Student: How does a small helical binder grip a surface where methionines, leucines and tyrosines lie among exposed backbone groups and a glutamate? It has to cover greasy side chains while satisfying polar partners. The target is dihydrofolate reductase from an unclassified Schitoviridae virus.

Target sequence: MHNYEKVLTALKSDNPTVTWYNHELSELFGLTKEQVHSSIRLLRRKGYTIDMCRLGGGKVSYKLRTKPMIVNAIVAAGNQGQIGFMGNLPWHDPKDLNWFKSLTMDCVCIAGHNTYMTLPTLSGRMVLEDNTDMSPEDYLASLGITEVWIIGGAKTYARYAHLIDRWHIGKIDYSGDADTFFDFNLIGKPKR

Starting minibinder: MTLIEAYKLIQNDPEFQSLRKQYREARKKYTDKTKENPKKISFYLKNLKSYMKKKLKKYLKQSQ

Folding the sequences together gives this model.
Amino acid sequence: MHNYEKVLTALKSDNPTVTWYNHELSELFGLTKEQVHSSIRLLRRKGYTIDMCRLGGGKVSYKLRTKPMIVNAIVAAGNQGQIGFMGNLPWHDPKDLNWFKSLTMDCVCIAGHNTYMTLPTLSGRMVLEDNTDMSPEDYLASLGITEVWIIGGAKTYARYAHLIDRWHIGKIDYSGDADTFFDFNLIGKPKR
Amino acid sequence: MTLIEAYKLIQNDPEFQSLRKQYREARKKYTDKTKENPKKISFYLKNLKSYMKKKLKKYLKQSQ
Repeated sequence: MHNYEKVLTALKSDNPTVTWYNHELSELFGLTKEQVHSSIRLLRRKGYTIDMCRLGGGKVSYKLRTKPMIVNAIVAAGNQGQIGFMGNLPWHDPKDLNWFKSLTMDCVCIAGHNTYMTLPTLSGRMVLEDNTDMSPEDYLASLGITEVWIIGGAKTYARYAHLIDRWHIGKIDYSGDADTFFDFNLIGKPKR
Repeated sequence: MTLIEAYKLIQNDPEFQSLRKQYREARKKYTDKTKENPKKISFYLKNLKSYMKKKLKKYLKQSQ
């Protein structure tokens, strides 16, 4: 476990608006004060908002700002769960596109790499590429937003499944060829 | 600049939109069994990734 991950774990304690002193983090994890400061700087670079208060005598406090977030997923699937074929949707369905637009308008969306590279420009939506170098929890927290939509593909739904609060499933009358399928076992209670 | 602000800039960049469209269309031709050279698909993806990486890196450093 990297030093910044240890520090982040402490800052994420169950007590809301937790405040930590630099010497407490140093003692808890066996880190120097310089290593604690470097970990805070790295966390800020990763997008976390961490409040710092200088208290005099080299004493510094840290507090992680967190916001409640609703995580939605939206999936259009064929009769057998089809969602992709050779890097594309297996169908062309204007009703599906209108349904997707109506739910995601003015929202922030996250797409997996392959999905992101093949998307058309989605007017009225802000689409980000998933960052697989970060955990889903850390990536979402770094965005500083209260609502997000996971828009695919199959690996991305699986990666975020434990954080998804609401699943929006569109049924497409399609039974043709596909090489990518939605795993309906992912649908369950979020572990938040 | 925040990550969301950076993606907003790249999403609205006409050159990025054009590169992504070229890649998407090349893949669609291949899926439809239209004769499309697999090397052209790889070339379009490489160009798209390279442009995106350059622009995002620039945007993320501008107001850090």

Tutor: All the structures and outcomes here are computed predictions, not measurements. The binder has 64 residues, so any higher number belongs to the target. Each variant is compared with its parent, the best design so far.

Student: Take glutamine 11 to asparagine and leucine 48 to alanine. Gln11, in helix 1, touches target Met126 and hydrogen-bonds to the Arg125 and Val127 backbone. Leu48, in helix 3, rests on Met117. Better, worse or a tie?

Tutor: Predicted better, so this becomes the parent. Asn11 keeps the Val127 bond and adds one to Tyr116, Ala48 only grazes Met117, and binder Lys49 gains a salt bridge to Glu129. The shorter amide may fit more neatly, though neither mutation is tested alone.

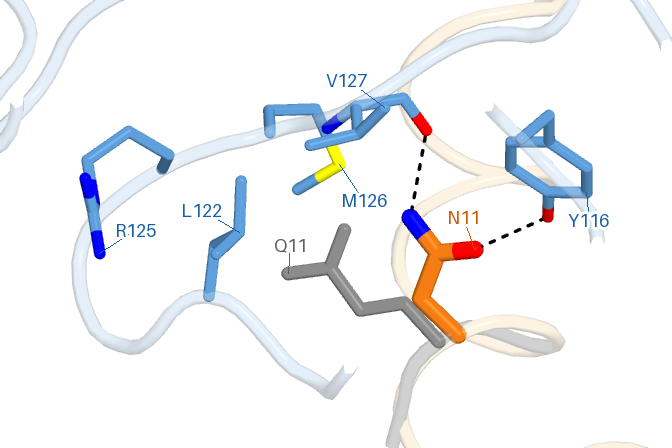
Glutamine 11 to asparagine near target Tyr116 and Val127, with the old side chain gray, the new one orange and target residues blue. These views use one predicted model apiece and draw its polar contacts as dashes; the discussion ignores those that don't recur across predictions.

Student: In helix 3, Leu45 lies against Met117 and Met52 against Tyr116. Does leucine 45 to lysine with methionine 52 to glycine sacrifice binding strength?

Tutor: Yes, predicted strength drops. Lys45 reaches His113, but Gly52 has no lasting contact. Glycine probably removes useful packing and may loosen the helix.

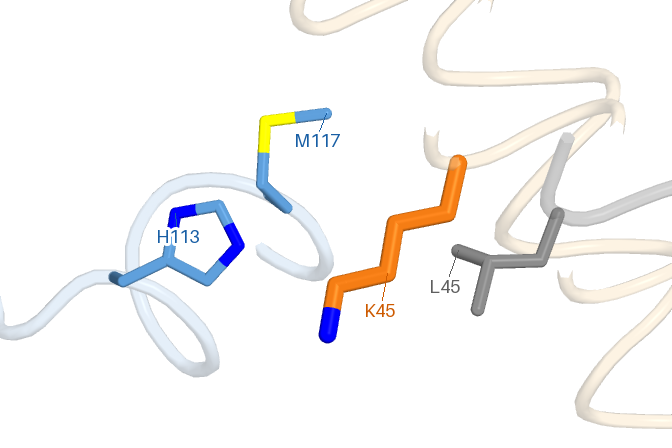
Leucine 45 to lysine beside target His113 and Met117.

Student: Consider leucine 3 to glycine, tyrosine 7 to phenylalanine, lysine 8 to alanine and phenylalanine 16 to threonine. The first three cover Tyr116, Met126, Leu128, Glu129 and Tyr139, while Phe16, in helix 2, meets Tyr116 and Met117. What's the effect?

Tutor: Strongly negative in the prediction, with no reliable placement of the binder. Stripping so much nonpolar surface is a likely cause.

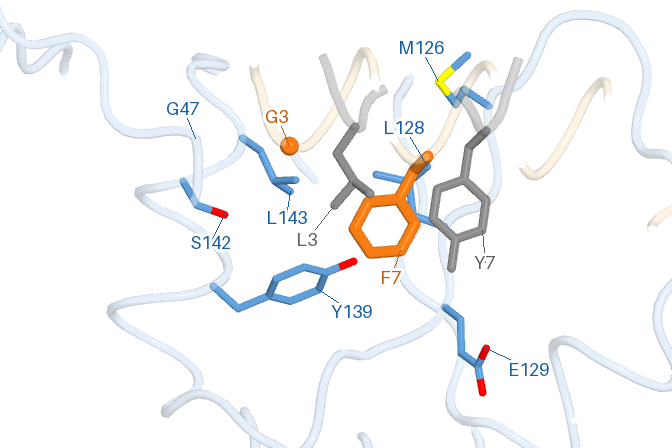
Tyrosine 7 to phenylalanine and leucine 3 to glycine near target Leu128, Glu129 and Tyr139.

Student: Is binding better after lysine 8 to arginine, phenylalanine 16 to leucine, glutamine 17 to glutamate and arginine 24 to valine? Lys8 touches Met126, Phe16 meets Tyr116 and Met117, and Gln17 brushes Thr121. Arg24 contacts Thr118 and bonds to the Leu119 backbone.

Tutor: No, it's predicted to be far worse, with no trustworthy arrangement. Valine's side chain cannot replace arginine's hydrogen bond, which may contribute.

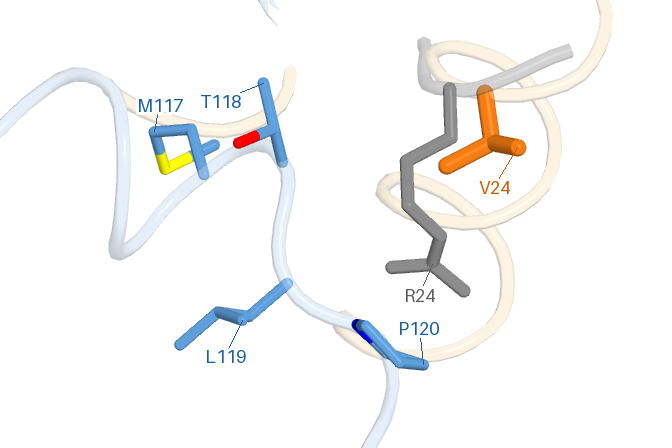
Arginine 24 to valine, overlaid on the parent's pose, near target Thr118 and Leu119.

Student: How would you tag arginine 20 to lysine, threonine 31 to arginine, leucine 45 to lysine and lysine 49 to tyrosine? Arg20 bonds to the Tyr116 backbone, Thr31 touches Met86, and Lys49 pairs with Glu129. All but Thr31 contact Met117.

Tutor: Better, as modelled, and all four carry forward. Lys20 bonds to the backbone of both Tyr116 and Leu119, Arg31 stays on Met86, and Lys45 meets His113 and bonds to Asn114. Tyr49 covers His113 and Met117 while hydrogen-bonding to Glu129, plausibly suiting that mixed patch. Lys45's presence here also suggests that Gly52 explains the earlier setback.

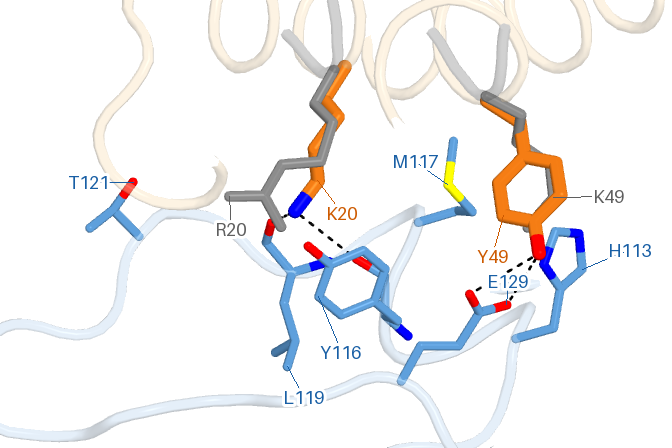
Arginine 20 to lysine and lysine 49 to tyrosine around target His113, Tyr116, Leu119 and Glu129.

Student: Leu3 sits on Leu128 and Tyr139, Phe16 on Tyr116, and Arg31 on Met86, whose backbone bonds to Arg27. Do leucine 3 to phenylalanine, phenylalanine 16 to methionine, arginine 27 to glutamine and arginine 31 to methionine cost strength?

Tutor: Yes, the predicted loss is large. No dependable pose emerges, so contacts cannot say why.

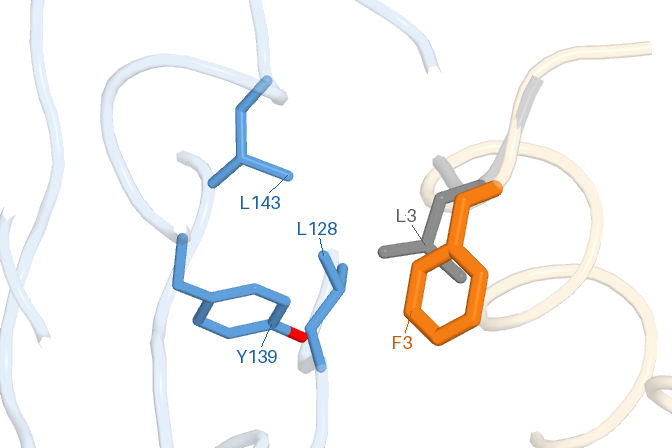
Leucine 3 to phenylalanine, overlaid on the parent's pose, near target Leu128, Tyr139 and Leu143.

Student: What's the effect of glutamine 17 to histidine, arginine 31 to threonine and alanine 48 to leucine? Here Gln17 bonds to Thr121, Arg31 touches Met86, and Ala48 grazes Met117.

Tutor: Sharply negative, by prediction, and the placement is uncertain. Two mutations restore starting residues, so their value may depend on their surroundings, or His17 may be responsible.

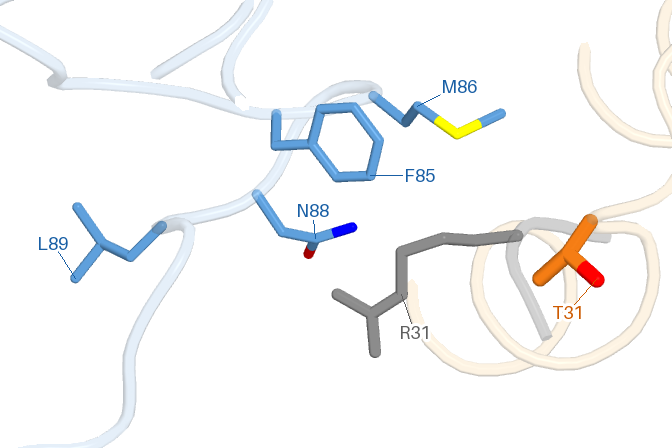
Arginine 31 to threonine, overlaid on the parent's pose, near target Phe85 and Met86.

Student: Is binding better after glutamine 17 to isoleucine, arginine 27 to leucine and lysine 55 to leucine? Gln17 bonds to Thr121 and Arg27 to the Met86 backbone, while Lys55 has no regular target partner.

Tutor: Predicted better, yes, making this the parent. Both hydrogen bonds disappear, Ile17 and Leu27 merely skim the target, and Leu55 stays clear. Binder Ile4 gains Met126, but the contacts don't really explain the improvement.

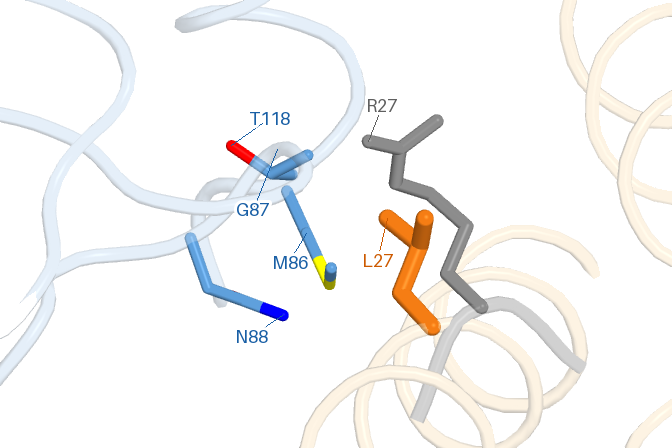
Arginine 27 to leucine beside target Met86, Gly87 and Thr118.

Student: Tag asparagine 11 to aspartate, tyrosine 23 to histidine, arginine 24 to lysine and arginine 31 to histidine. Asn11 bonds to Tyr116 and Val127, Tyr23 and Arg24 span Met117 through Pro120, and Arg31 covers Phe85 and Met86.

Tutor: Worse, as computed. Asp11 keeps both bonds and His31 bonds to the Met86 backbone, but His23 and Lys24 hardly reach the target. Lost packing along helix 2 probably outweighs the gains.

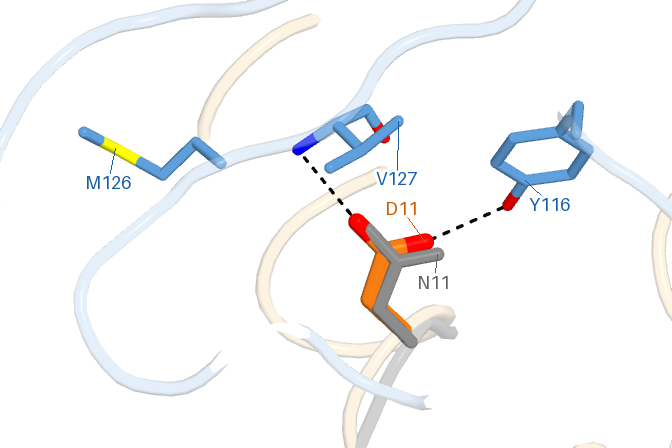
Asparagine 11 to aspartate near target Tyr116, Met126 and Val127.

Student: Is strength sacrificed by lysine 8 to arginine, asparagine 11 to aspartate, arginine 24 to leucine and leucine 27 to tryptophan? Lys8 touches Met126, Asn11 bonds to Tyr116 and Val127, Arg24 bonds to Leu119, and Leu27 skims the Met86 loop.

Tutor: Yes, modelled binding weakens. Arg8 keeps Met126, and Trp27 engages Phe85, Met86 and Asn88. However, positions 11 and 24 lose their hydrogen bonds and Phe16 leaves Tyr116, so gripping the loop may come at the center's expense.

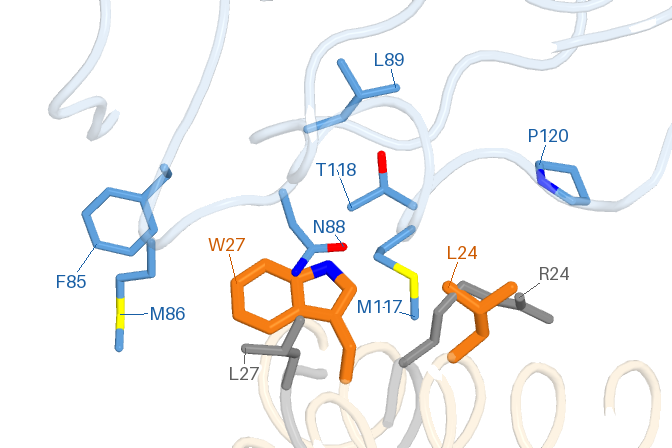
Arginine 24 to leucine and leucine 27 to tryptophan near target Phe85, Met86, Asn88 and Thr118.

Student: Ile10 brushes Tyr116, while Tyr44 and Lys46 make no lasting target contact. What do isoleucine 10 to valine, tyrosine 44 to histidine and lysine 46 to serine do to predicted binding?

Tutor: Neutral. Contacts hold steady, presumably because these positions are peripheral, and the parent stays.

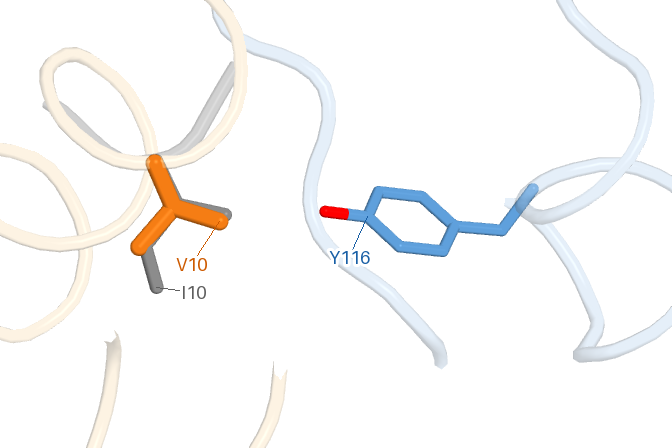
Isoleucine 10 to valine beside target Tyr116.

Student: Is binding better after tyrosine 23 to glutamate, lysine 45 to glycine and alanine 48 to tryptophan? Tyr23 covers Met117 and Thr118, Lys45 engages His113 and Asn114, and Ala48 grazes Met117.

Tutor: No, it's expected to be much worse. Trp48 reaches Tyr116 and Met117, but Glu23 and Gly45 largely let go. The binder shifts, and its Leu3 and Ile4 leave Leu128. The bulky ring may act as a wedge.

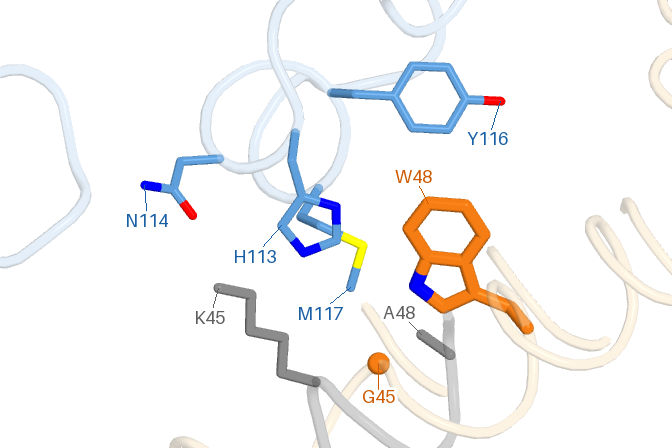
Lysine 45 to glycine and alanine 48 to tryptophan near target His113, Asn114, Tyr116 and Met117.

Student: Neither Leu19 in helix 2 nor Lys33 in the following loop consistently meets the target. Leucine 19 to lysine with lysine 33 to glutamate: better, worse or a tie?

Tutor: A predicted tie, so neither is kept. Both remain off the interface, where charge apparently matters little.

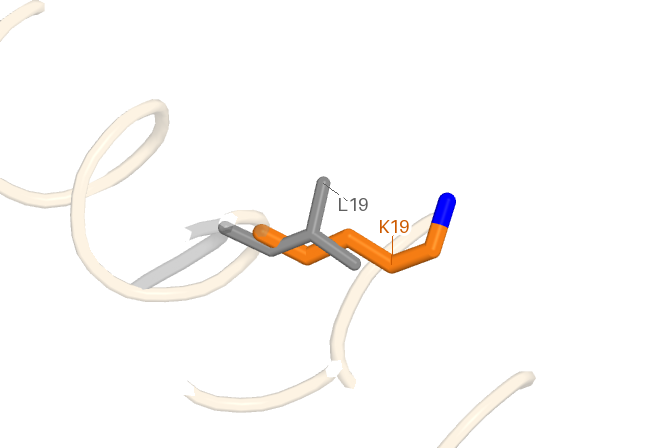
Leucine 19 to lysine, with no target residue close enough to draw.

Student: Do phenylalanine 16 to leucine, tyrosine 30 to valine and tyrosine 49 to phenylalanine sacrifice strength? Phe16 touches Tyr116, Tyr30 touches Met86, and Tyr49 covers His113 and Met117 while bonding to Glu129.

Tutor: Yes, predicted strength falls steeply, leaving no convincing pose. Removing two rings and the hydroxyl that serves Glu129 could loosen several patches at once.

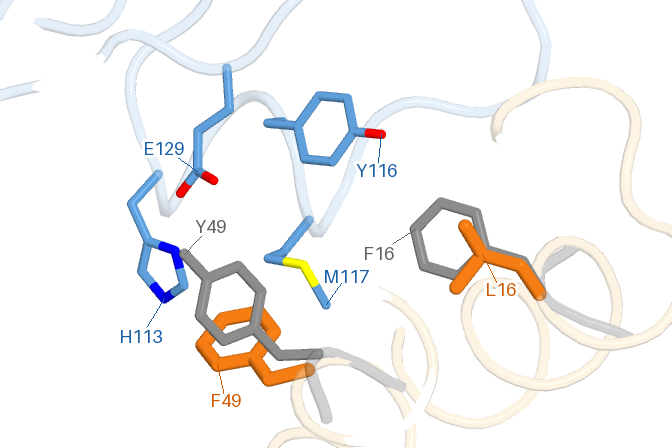
Tyrosine 49 to phenylalanine and phenylalanine 16 to leucine, overlaid on the parent's pose, near target Tyr116 and Glu129.

Student: What's the effect of leucine 3 to glutamate, tyrosine 7 to glutamine and phenylalanine 16 to tyrosine? Leu3 contacts Leu128 and Tyr139, Tyr7 contacts Leu128 and Glu129, and both Tyr7 and Phe16 meet Tyr116.

Tutor: Negative, as modelled. Glu3 bonds to Tyr139 and Gln7 to Tyr116, but Tyr16 makes only glancing contact, Asn11 loses its Tyr116 bond, and Ile4 leaves Met126 and Leu128. New hydrogen bonds seem not to repay those losses.

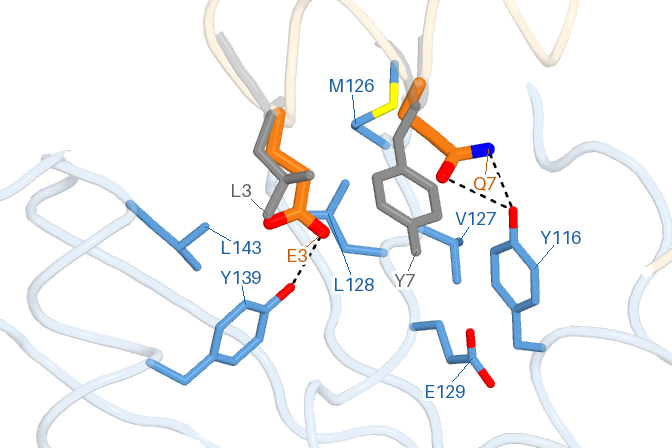
Tyrosine 7 to glutamine and leucine 3 to glutamate near target Tyr116, Leu128 and Tyr139.

Student: Is binding better with isoleucine 10 to valine and lysine 33 to glutamate? Ile10 brushes Tyr116, and Lys33 lies off the interface.

Tutor: Not better; the prediction is about unchanged, and the parent stays. Val10 still brushes Tyr116 and Glu33 stays clear. Binder Lys8 loses Met126, suggesting that contact is dispensable.

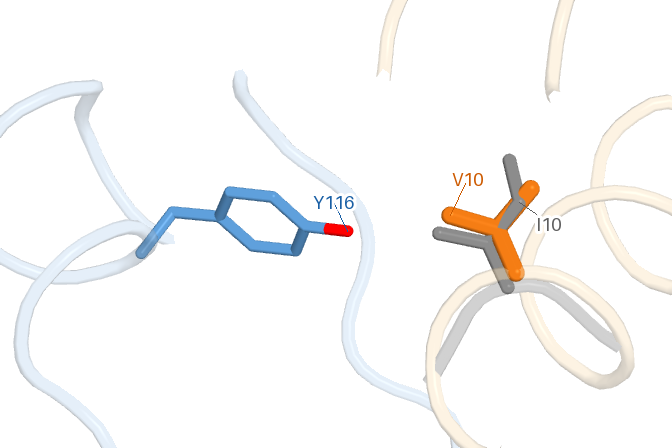
Isoleucine 10 to valine next to target Tyr116.

Student: Tag tyrosine 30 to isoleucine, alanine 48 to tyrosine and tyrosine 49 to leucine. Tyr30 rests on Met86, Ala48 grazes Met117, and Tyr49 engages His113, Met117 and Glu129.

Tutor: Far worse, by prediction, with no credible placement. Crowding at 48 and losing both existing tyrosines are plausible causes that cannot be separated.

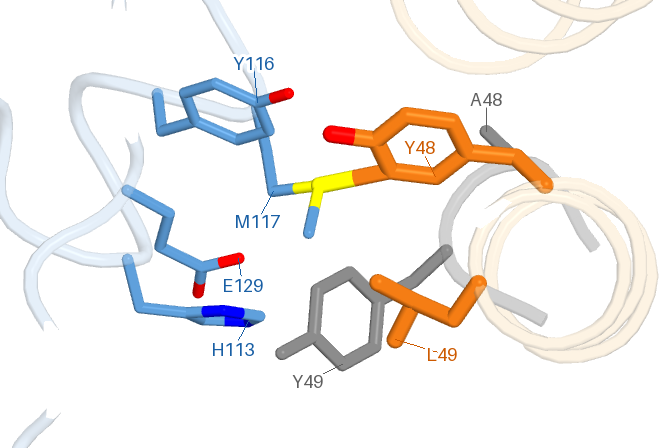
Tyrosine 49 to leucine and alanine 48 to tyrosine near target His113, Met117 and Glu129.

Student: Which design is best overall?

Tutor: The one carrying Asn11, Ile17, Lys20, Leu27, Arg31, Lys45, Ala48, Tyr49 and Leu55. It is predicted to be far better than the start, with a confidently modelled interface.

Its sequence: MTLIEAYKLINNDPEFISLKKQYREALKKYRDKTKENPKKISFYKKNAYSYMKKLLKKYLKQSQ

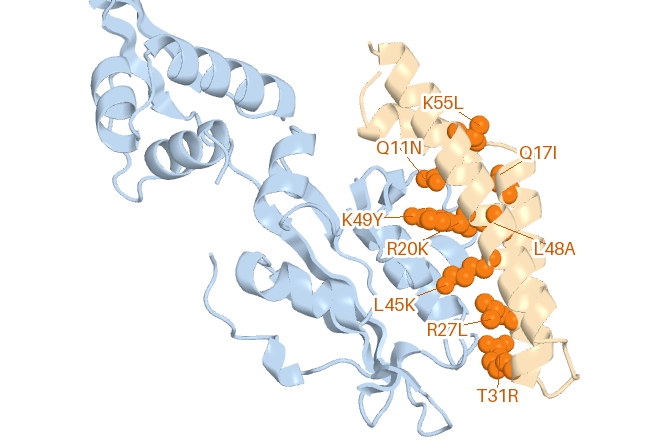
The final complex, with the target pale blue, the binder pale orange and side chains that differ from the start as orange spheres.

Student: So what does this target want from a binder?

Tutor: The predictions favor nonpolar packing from Leu3, Ile4 and Tyr7 around target Leu128, Phe16 and Met52 against Tyr116, and Tyr23 over Met117. They favor hydrogen-bond donors at 11, 20 and 24 that reach exposed target backbone, Lys45 beside Asn114, and Tyr49 offering its hydroxyl to Glu129. Tyr30 and Arg31 cover the Met86 loop, while positions 10, 19, 33, 44 and 46 tolerate the changes tried.

Because the mutations come in groups, individual roles remain inferences. Still, every variant replacing Phe16, Arg24 or Tyr49, or enlarging Ala48, is predicted to fare worse. The predictions also argue against putting glycine in the contacting helices, or trading central packing for extra polar contacts.